# Designing a minibinder for gamma-glutamylcyclotransferase

The surface covered on this gamma-glutamylcyclotransferase from Leptolyngbyaceae combines a phenylalanine-rich helical stretch with loops bearing proline and leucine. Acidic residues and arginines lie among these nonpolar groups.

Target sequence: MSQPLIQIFTYGTLQPEEIPKPGATPEQKFCAEKMIRAHPAIAFGCLYHLPLGYPAMTIGADRVYGSLLSFTDPKILDVLDAYEKHEPEMLNRFFSFQKPSENDYQRQQIEVFSLSQDSFGFAWAYLMTLQQIQRLRGIPVKSGRWDAKNNPQPDSLTADYQQRQVKF

Starting binder, 69 residues with three helices: MTRKEFLFLYYLAVKLEEKEDIDKEEAKKTAKEILELAEKWFKDNNPKNPEDKYSFSIIRSILEKFIKR

Here is the predicted structure of the unmutated complex.
């Protein structure tokens, strides 16, 4: 019985090395349990670190390094579309002005490549518009490799941010 | 309040700034409450790292627009 593969390019918290066993979210756990393959991969775009502590990728021409994950269970897309940062309980009273259905990321098909730049074809990826990245004060990750432990320096944020907005 | 919760206040400030259909007095009240929490965290923790200072400056910059409207 053949099933179509669902391929997803990840560049942040859903990468296999970024799913720590303690404290994994239900979505990260579901992803780890359902994935049947993971390969290092490249996609072309622009990668940013958000001061909120997680990355965002937008359309662009830079190399973004990540992982190509393969799945057979179609529920993976529903789970990842609903993937949210867990919000602190003490701040629940503020949720009324932010509707839960609003998502900063949009799922898109993008071409993905091996590290040797041979095409893997197309995969789903979660992208954020440059406008939303700018609202969240995203910091370019020029290396194209996001690392939870090694973020860009905030002291240059205003200067780099203003300069990059002019050049966008 | 933890640092993660402080960073969520930054997210809330950005989302309040994006919202175009919120009642003016509700936005002002919400902005005051979020800013008070952020100021308390900053005072209690006296953070020295540049990222926390930057995040707080952005929170204040956004929210003061609603408080002073």
């Amino acid at each position: 019985m053949s099933q179509p593969l669902i391929q997803i390019f990840t560049y942040g918290t859903l990468q296999p090395e970024e799913i720590p066993k303690p404290g994994a979210t239900p979505e990260q756990k579901f992803c780890a349990e359902k994935m049947i393959r993971a390969h290092p991969a490249i996609a072309f775009g622009c990668l940013y670190h958000l001061p909120l502590g997680y990355p965002a990728m937008t359309i662009g021409a830079d190399r973004v390094y990540g992982s190509l994950l393969s799945f057979t269970d179609p529920k993976i897309l529903d789970v990842l579309d609903a993937y949210e940062k867990h919000e602190p309980e003490m701040l629940n009273r503020f949720f009324s002005f932010q509707k839960p259905s609003e998502n900063d990321y949009q799922r898109q098909q993008i071409e993905v490549f091996s590290l040797s730049q041979d095409s893997f074809g197309f995969a789903w990826a979660y992208l954020m518009t440059l406008q939303q990245i700018q609202r969240l004060r995203g910091i370019p990750v020029k290396s194209g490799r996001w690392d939870a432990k090694n973020n860009p320096q905030p002291d240059s944020l205003t200067a780099d941010y203003q300069q990059r907005q002019v050049k966008f | 309040m933890t640092r993660k919760e402080f960073l969520f206040l930054y997210y809330l400030a950005v989302k309040l700034e994006e919202k175009e259909d919120i009642d003016k007095e509700e936005a002002k009240k919400t902005a005051k409450e979020i800013l008070e929490l952020a100021e308390k965290w900053f005072k209690d923790n006296n953070p020295k790292n540049p990222e926390d200072k930057y995040s707080f400056s952005i929170i204040r910059s956004i929210l003061e627009k609603f408080i002073k409207r």

All structures and binding outcomes here come from computation, not experiment. Each mutant is made from, and compared with, the working design, meaning the best so far.

## 1. L16R, K19R and L37I

This mutant ranks worse, and the start remains the working design. Arginines enter the first helix and the following loop, while a second-helix leucine becomes its isomer. Neither binder is placed reliably on the target, so contacts cannot explain the difference.

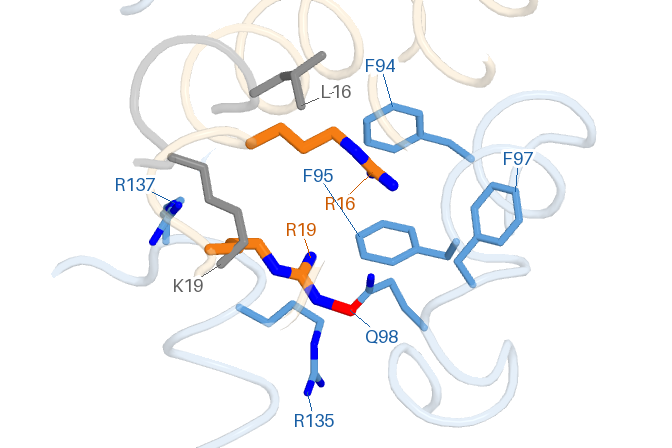
L16R and K19R near target Phe94, Phe97 and Arg135, with the old binder overlaid on the new pose, old side chains gray, new ones orange and target residues blue. Each close-up shows one of several predicted models, with close polar atoms joined by dashes; some don't hold up in repeat predictions, and the text doesn't count them.

## 2. E5A and Y54E

E5A with Y54E is predicted to impair binding and is dropped. The first helix loses a negative charge, and the third exchanges an aromatic ring for an acid. The binding mode stays uncertain, leaving no structural explanation.

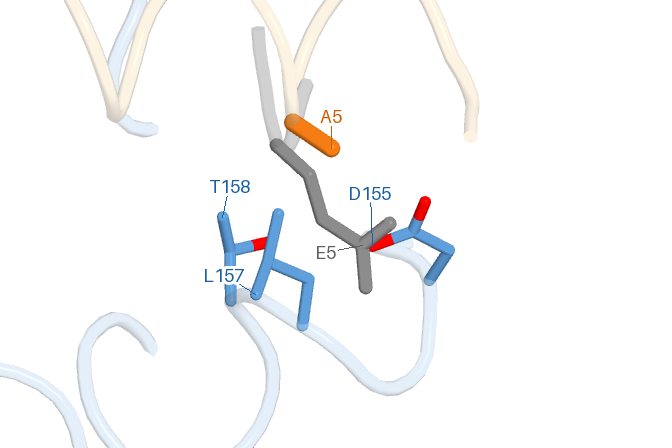
E5A near target Asp155, Leu157 and Thr158, with the old binder overlaid on the new pose.

## 3. K4E and F8M

These first-helix replacements give a better predicted binder, which becomes the working design. It now has a well-defined placement, with binder Met8 against target Pro88, Leu91 and Phe95. Flexible methionine may fit this nonpolar patch more easily than a rigid ring. Binder Glu4 has no consistent partner, but its charge reversal could also contribute.

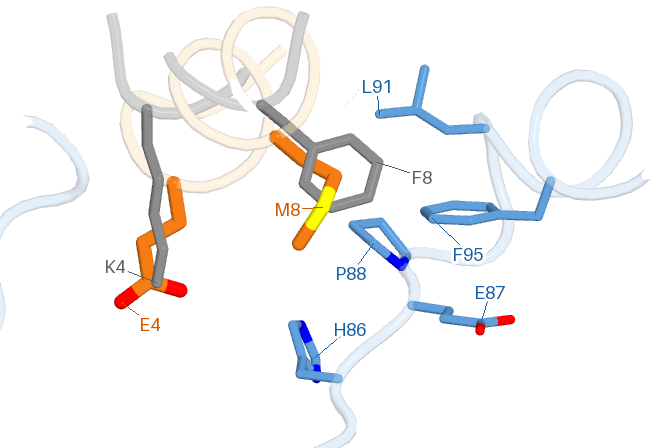
F8M and K4E with target His86, Pro88, Leu91 and Phe95.

## 4. Y11K, K15R and E51N

The calculation favors this combination, and all three are kept. In the first helix, Tyr11 touches target Leu52 and Leu136 and hydrogen-bonds to Asp104. Its successor, Lys11, keeps the Leu52 contact, hydrogen-bonds to target Tyr54 and forms a salt bridge with Asp104, plausibly complementing that acid better.

Binder position 15 trades target Gln98 and Asp104 for a salt bridge with Glu87. In the third helix, Asn51 preserves the hydrogen bond to target His49 without a charge. Binder Tyr10, Ile58 and Ile62 also gain contacts with target Leu136, Pro51 and Arg137, respectively. No single replacement can take the credit.

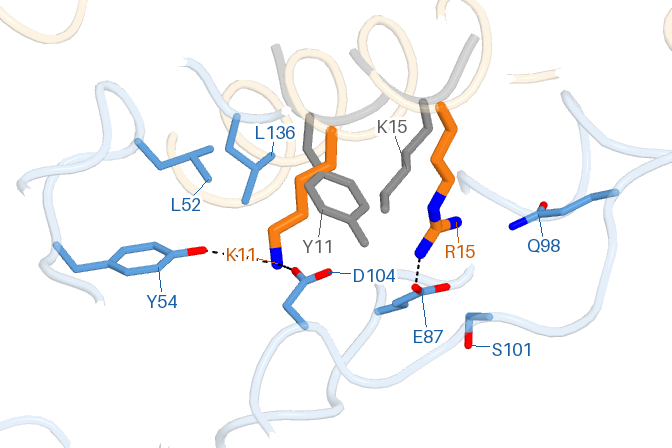
Y11K and K15R with target Leu52, Tyr54, Glu87 and Asp104.

## 5. E18A

E18A is predicted to improve binding and is carried forward. At the end of the first helix, alanine still touches target Arg135 but gives up glutamate's salt bridge to it. Binder Met8, Arg15 and Thr30 pick up target Phe95, Gln98 and Phe94, respectively. The ion pair may be worth less than a small, helix-favoring residue that lets the binder settle.

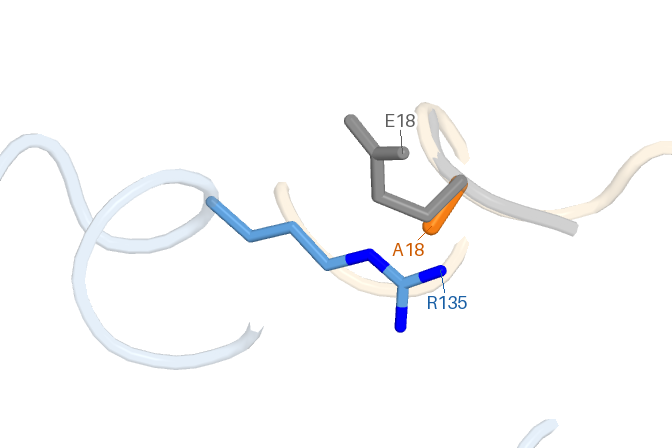
E18A beside target Arg135.

## 6. L7N and I62Y

The pair ranks far worse and is discarded. Binder Asn7 still meets target Leu52, but offers a polar amide where leucine offers hydrocarbon. Binder Tyr62 stays against target Arg137 and adds hydrogen bonds to it and to the Arg135 backbone.

Meanwhile, binder Glu17 loses its salt bridge to Arg137, and Met8 and Tyr10 lose target Phe95 and Pro51, respectively. The new hydrogen bonds apparently cannot offset the disturbance.

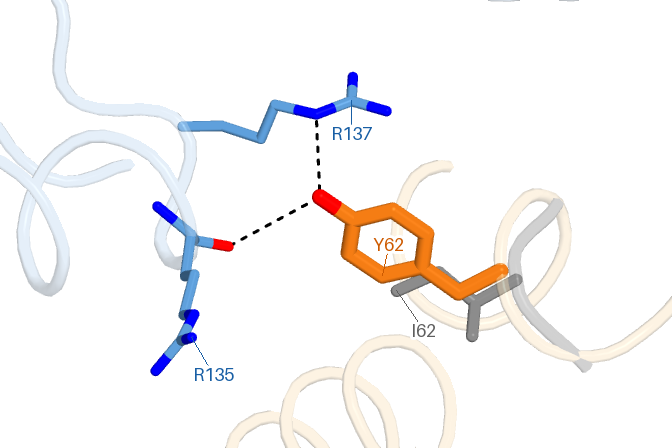
I62Y with target Arg135 and Arg137.

## 7. E5I, S55V and I62W

This mutant is predicted to be severely damaging, so the working design stands. There, binder Glu5 lies against target Pro88 and Met90, binder Ser55 hydrogen-bonds to the target's Pro51 backbone, and binder Ile62 touches target Arg137. The mutant has no dependable placement. Valine's lack of a hydroxyl and tryptophan's bulk are possible causes, though E5I may share the blame.

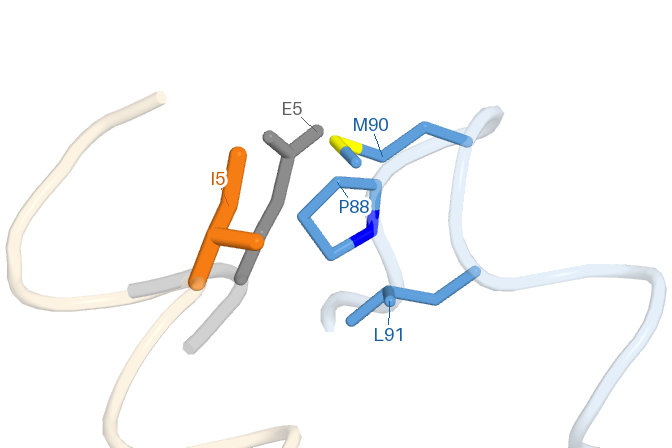
E5I with target Pro88, Met90 and Leu91.

## 8. E5Y and R15L

E5Y with R15L is strongly disfavored by the calculation and is not kept. Beforehand, binder Glu5 meets target Pro88 and Met90, and binder Arg15 meets target Gln98; afterward, the binding mode is unresolved. Removing both charges may leave the first helix with less to orient it.

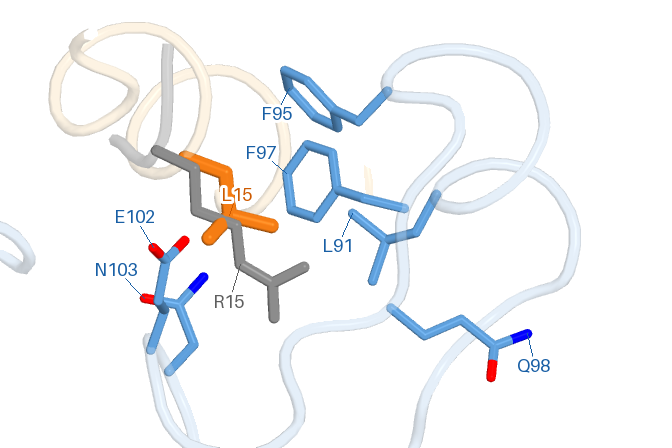
R15L with target Phe95, Phe97, Gln98 and Glu102.

## 9. I34W and I62Q

This is a much poorer predicted binder and is set aside. In the second helix, Ile34 rests on target Phe94, whereas Trp34 reaches target Pro88 and Leu91. Binder Gln62 loses isoleucine's contact with target Arg137.

The binder shifts, pulling its Met1 and Glu5 off target Met90 and bringing its Arg15 near the like charge of target Arg135. The large indole may drive this movement, but its effect is not isolated.

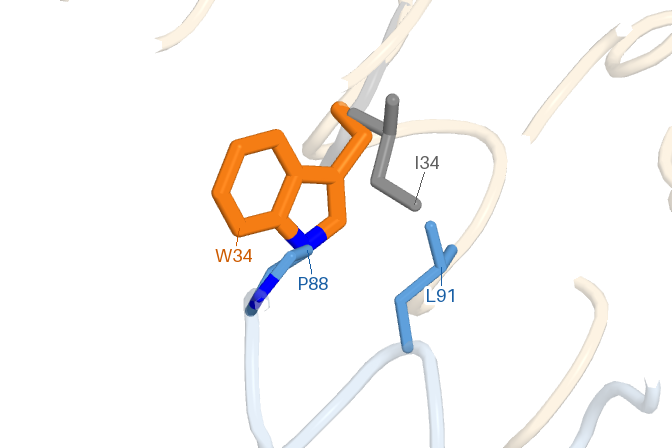
I34W near target Pro88 and Leu91, with the old binder overlaid on the new pose.

## 10. E5L and L9M

Together these are predicted to impair binding, and neither is retained. Binder Leu5 keeps target Met90 but loses Pro88, while position 9 moves from target Leu91 to Met90 and Phe94. Target Phe95 gains binder Lys19 and Thr30 but loses Met8, and target Gln98 loses binder Arg15. The added hydrophobicity seems to redistribute packing without improving it.

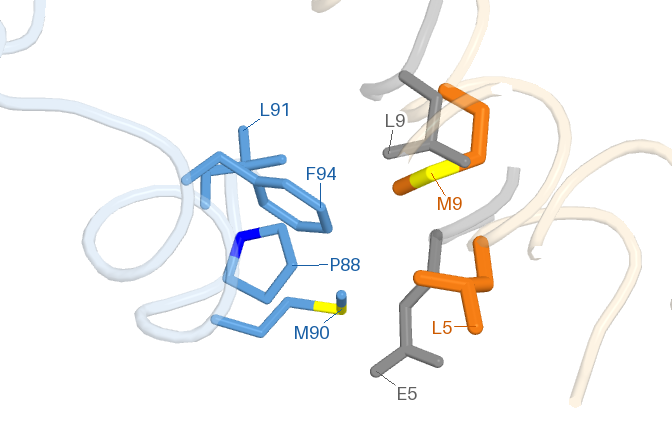
E5L and L9M with target Pro88, Met90, Leu91 and Phe94.

## 11. R3Y and L12W

The mutant ranks worse, leaving the working design unchanged. Binder Arg3 only grazes target Leu52, and Tyr3 finds no lasting partner. Binder Leu12 sits among target Leu91, Phe94 and Phe95; tryptophan exchanges Phe95 for Phe97 and hydrogen-bonds to target Glu87. Neighboring binder residues Met8, Leu9 and Arg15 each lose a contact, suggesting that the ring crowds this face of the first helix.

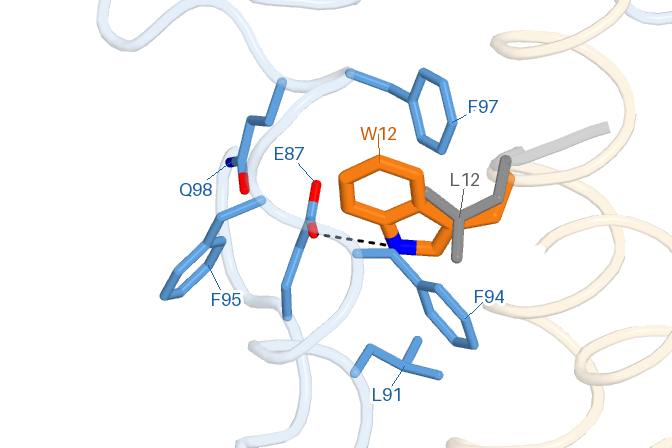
L12W with target Glu87, Leu91, Phe94, Phe95 and Phe97.

## 12. L9I

L9I is predicted to be tolerated, ranking about the same, and the working design keeps leucine. Both isomers touch target Leu91, so this first-helix contact appears insensitive to where the side chain branches.

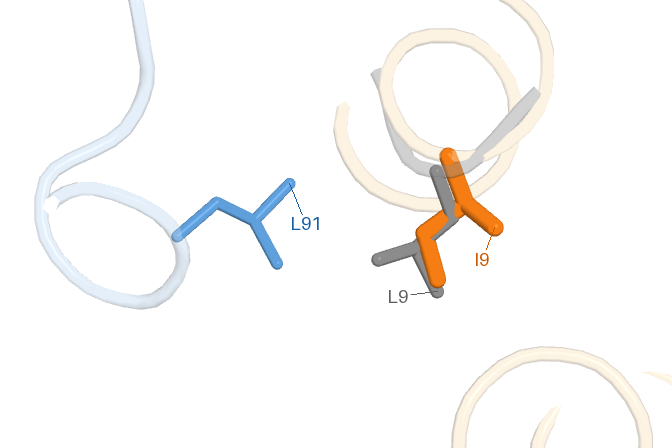
L9I beside target Leu91.

## 13. Y54R and F56M

These third-helix replacements are predicted to be advantageous, and both join the working design. Binder Tyr54 contacts target Pro51 and Pro154; arginine keeps Pro51 and reaches target Ile139 instead. It forms no salt bridge, so any benefit may come from its long, flexible chain. Neither residue at binder position 56 consistently touches the target, although an indirect contribution remains possible.

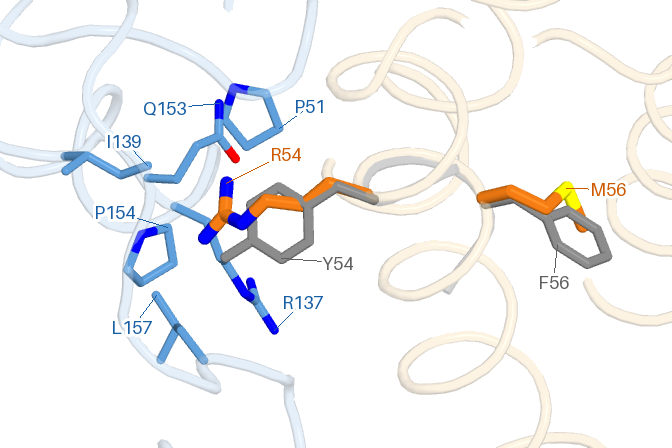
Y54R and F56M with target Pro51, Ile139 and Pro154.

## 14. V14W

V14W is predicted to impair binding greatly, and valine stays. Binder Val14 nestles against target Arg135 and Leu136, while the tryptophan mutant cannot be placed with confidence. This lone replacement suggests that there is little spare room between the first helix and those residues.

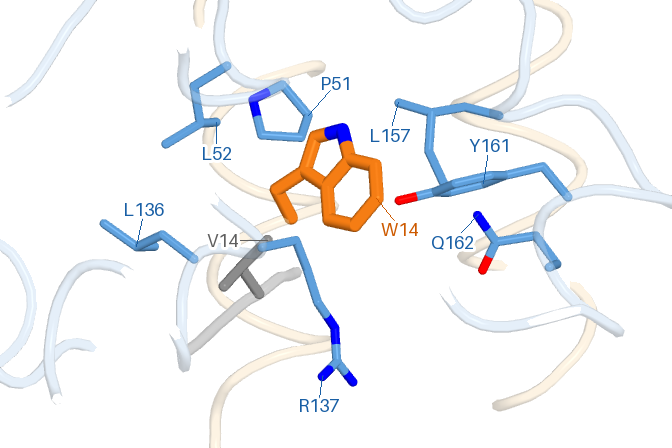
V14W with target Pro51, Leu52, Leu136 and Arg137.

## 15. L12K and R15M

The calculation strongly disfavors this pair, which is dropped. In the working design, Leu12 contacts target Phe94, Phe95 and Phe97, and Arg15 touches target Gln98 and now pairs with Asp104.

Binder Lys12 keeps Phe94, adding a salt bridge to target Glu87 and a hydrogen bond to the Phe95 backbone. Binder Met15 turns to Phe95 and Phe97, forfeiting the Asp104 pairing. Binder Met8 loses Phe95, and binder Glu33 loses its salt bridge to target Arg93. Swapping the charged and nonpolar positions probably mismatches both sites.

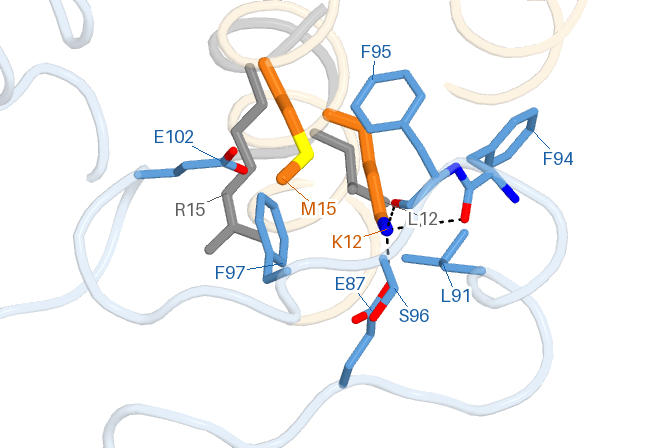
L12K and R15M with target Glu87, Phe94, Phe95 and Phe97.

## 16. E4N, E17Q and N51S

This combination ranks far worse and is not adopted. Beforehand, binder Glu4 merely brushes target His86, binder Glu17 pairs with target Arg137, and binder Asn51 hydrogen-bonds to target His49 while touching Gly53. No reliable placement survives. Glutamine cannot form the salt bridge and serine may be too short to reach His49, but the three effects cannot be separated.

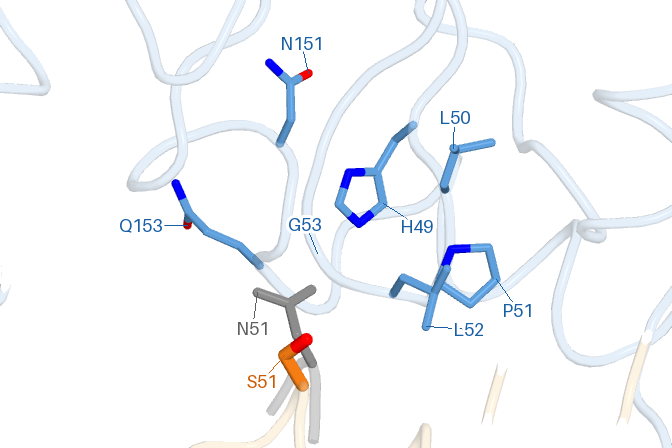
N51S with target His49, Pro51 and Gly53.

## The resulting design

Mutant 13 is the best overall. It carries K4E, F8M, Y11K, K15R, E18A, E51N, Y54R and F56M, ranks far better than the start, and has a confidently predicted interface.

Final sequence: MTREEFLMLYKLAVRLEAKEDIDKEEAKKTAKEILELAEKWFKDNNPKNPNDKRSMSIIRSILEKFIKR

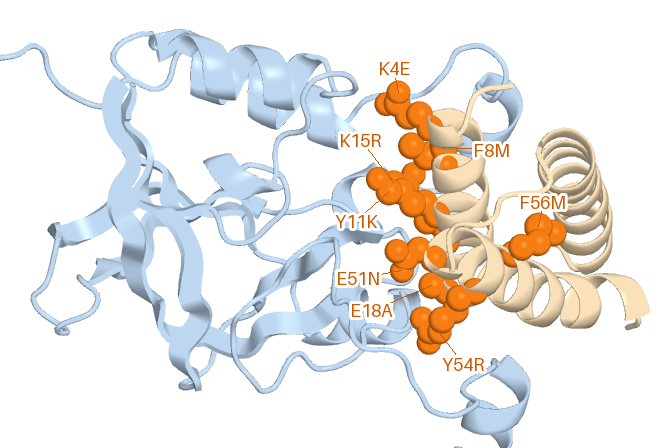
The final complex, with the target pale blue, the binder pale orange and side chains that differ from the start as orange spheres.

## What this target wants

The predictions favor a first helix that carries most of the interface through moderately sized nonpolar side chains. Binder Met8, Leu12, Leu16 and leucine or isoleucine at position 9 cover the target patch from Pro88 to Phe97, supported by second-helix Thr30, Ile34 and Leu37 on target Phe94. Binder Leu7 and Tyr10 cover target Leu52, while small residues at 14 and 18 suit target Arg135. Third-helix Arg54, Ile58 and Ile62 lie across target Pro51, Arg137 and Ile139.

Around this core, the favored design places positive charges at 11 and 15 near target Tyr54 and Asp104, and acids at 17 and 33 opposite target Arg137 and Arg93. Binder Asn51 and Ser55 supply hydrogen bonds to target His49 and the Pro51 backbone.

The clearest thing to avoid is great bulk at binder position 14. Tryptophan at 12 or 34, lysine at 12, asparagine at 7, nonpolar residues at 15, and replacements of Glu5 or Ile62 are also disfavored, though tested only in combinations. Overall, the predictions favor preserving nonpolar fit over adding polar bonds at its expense.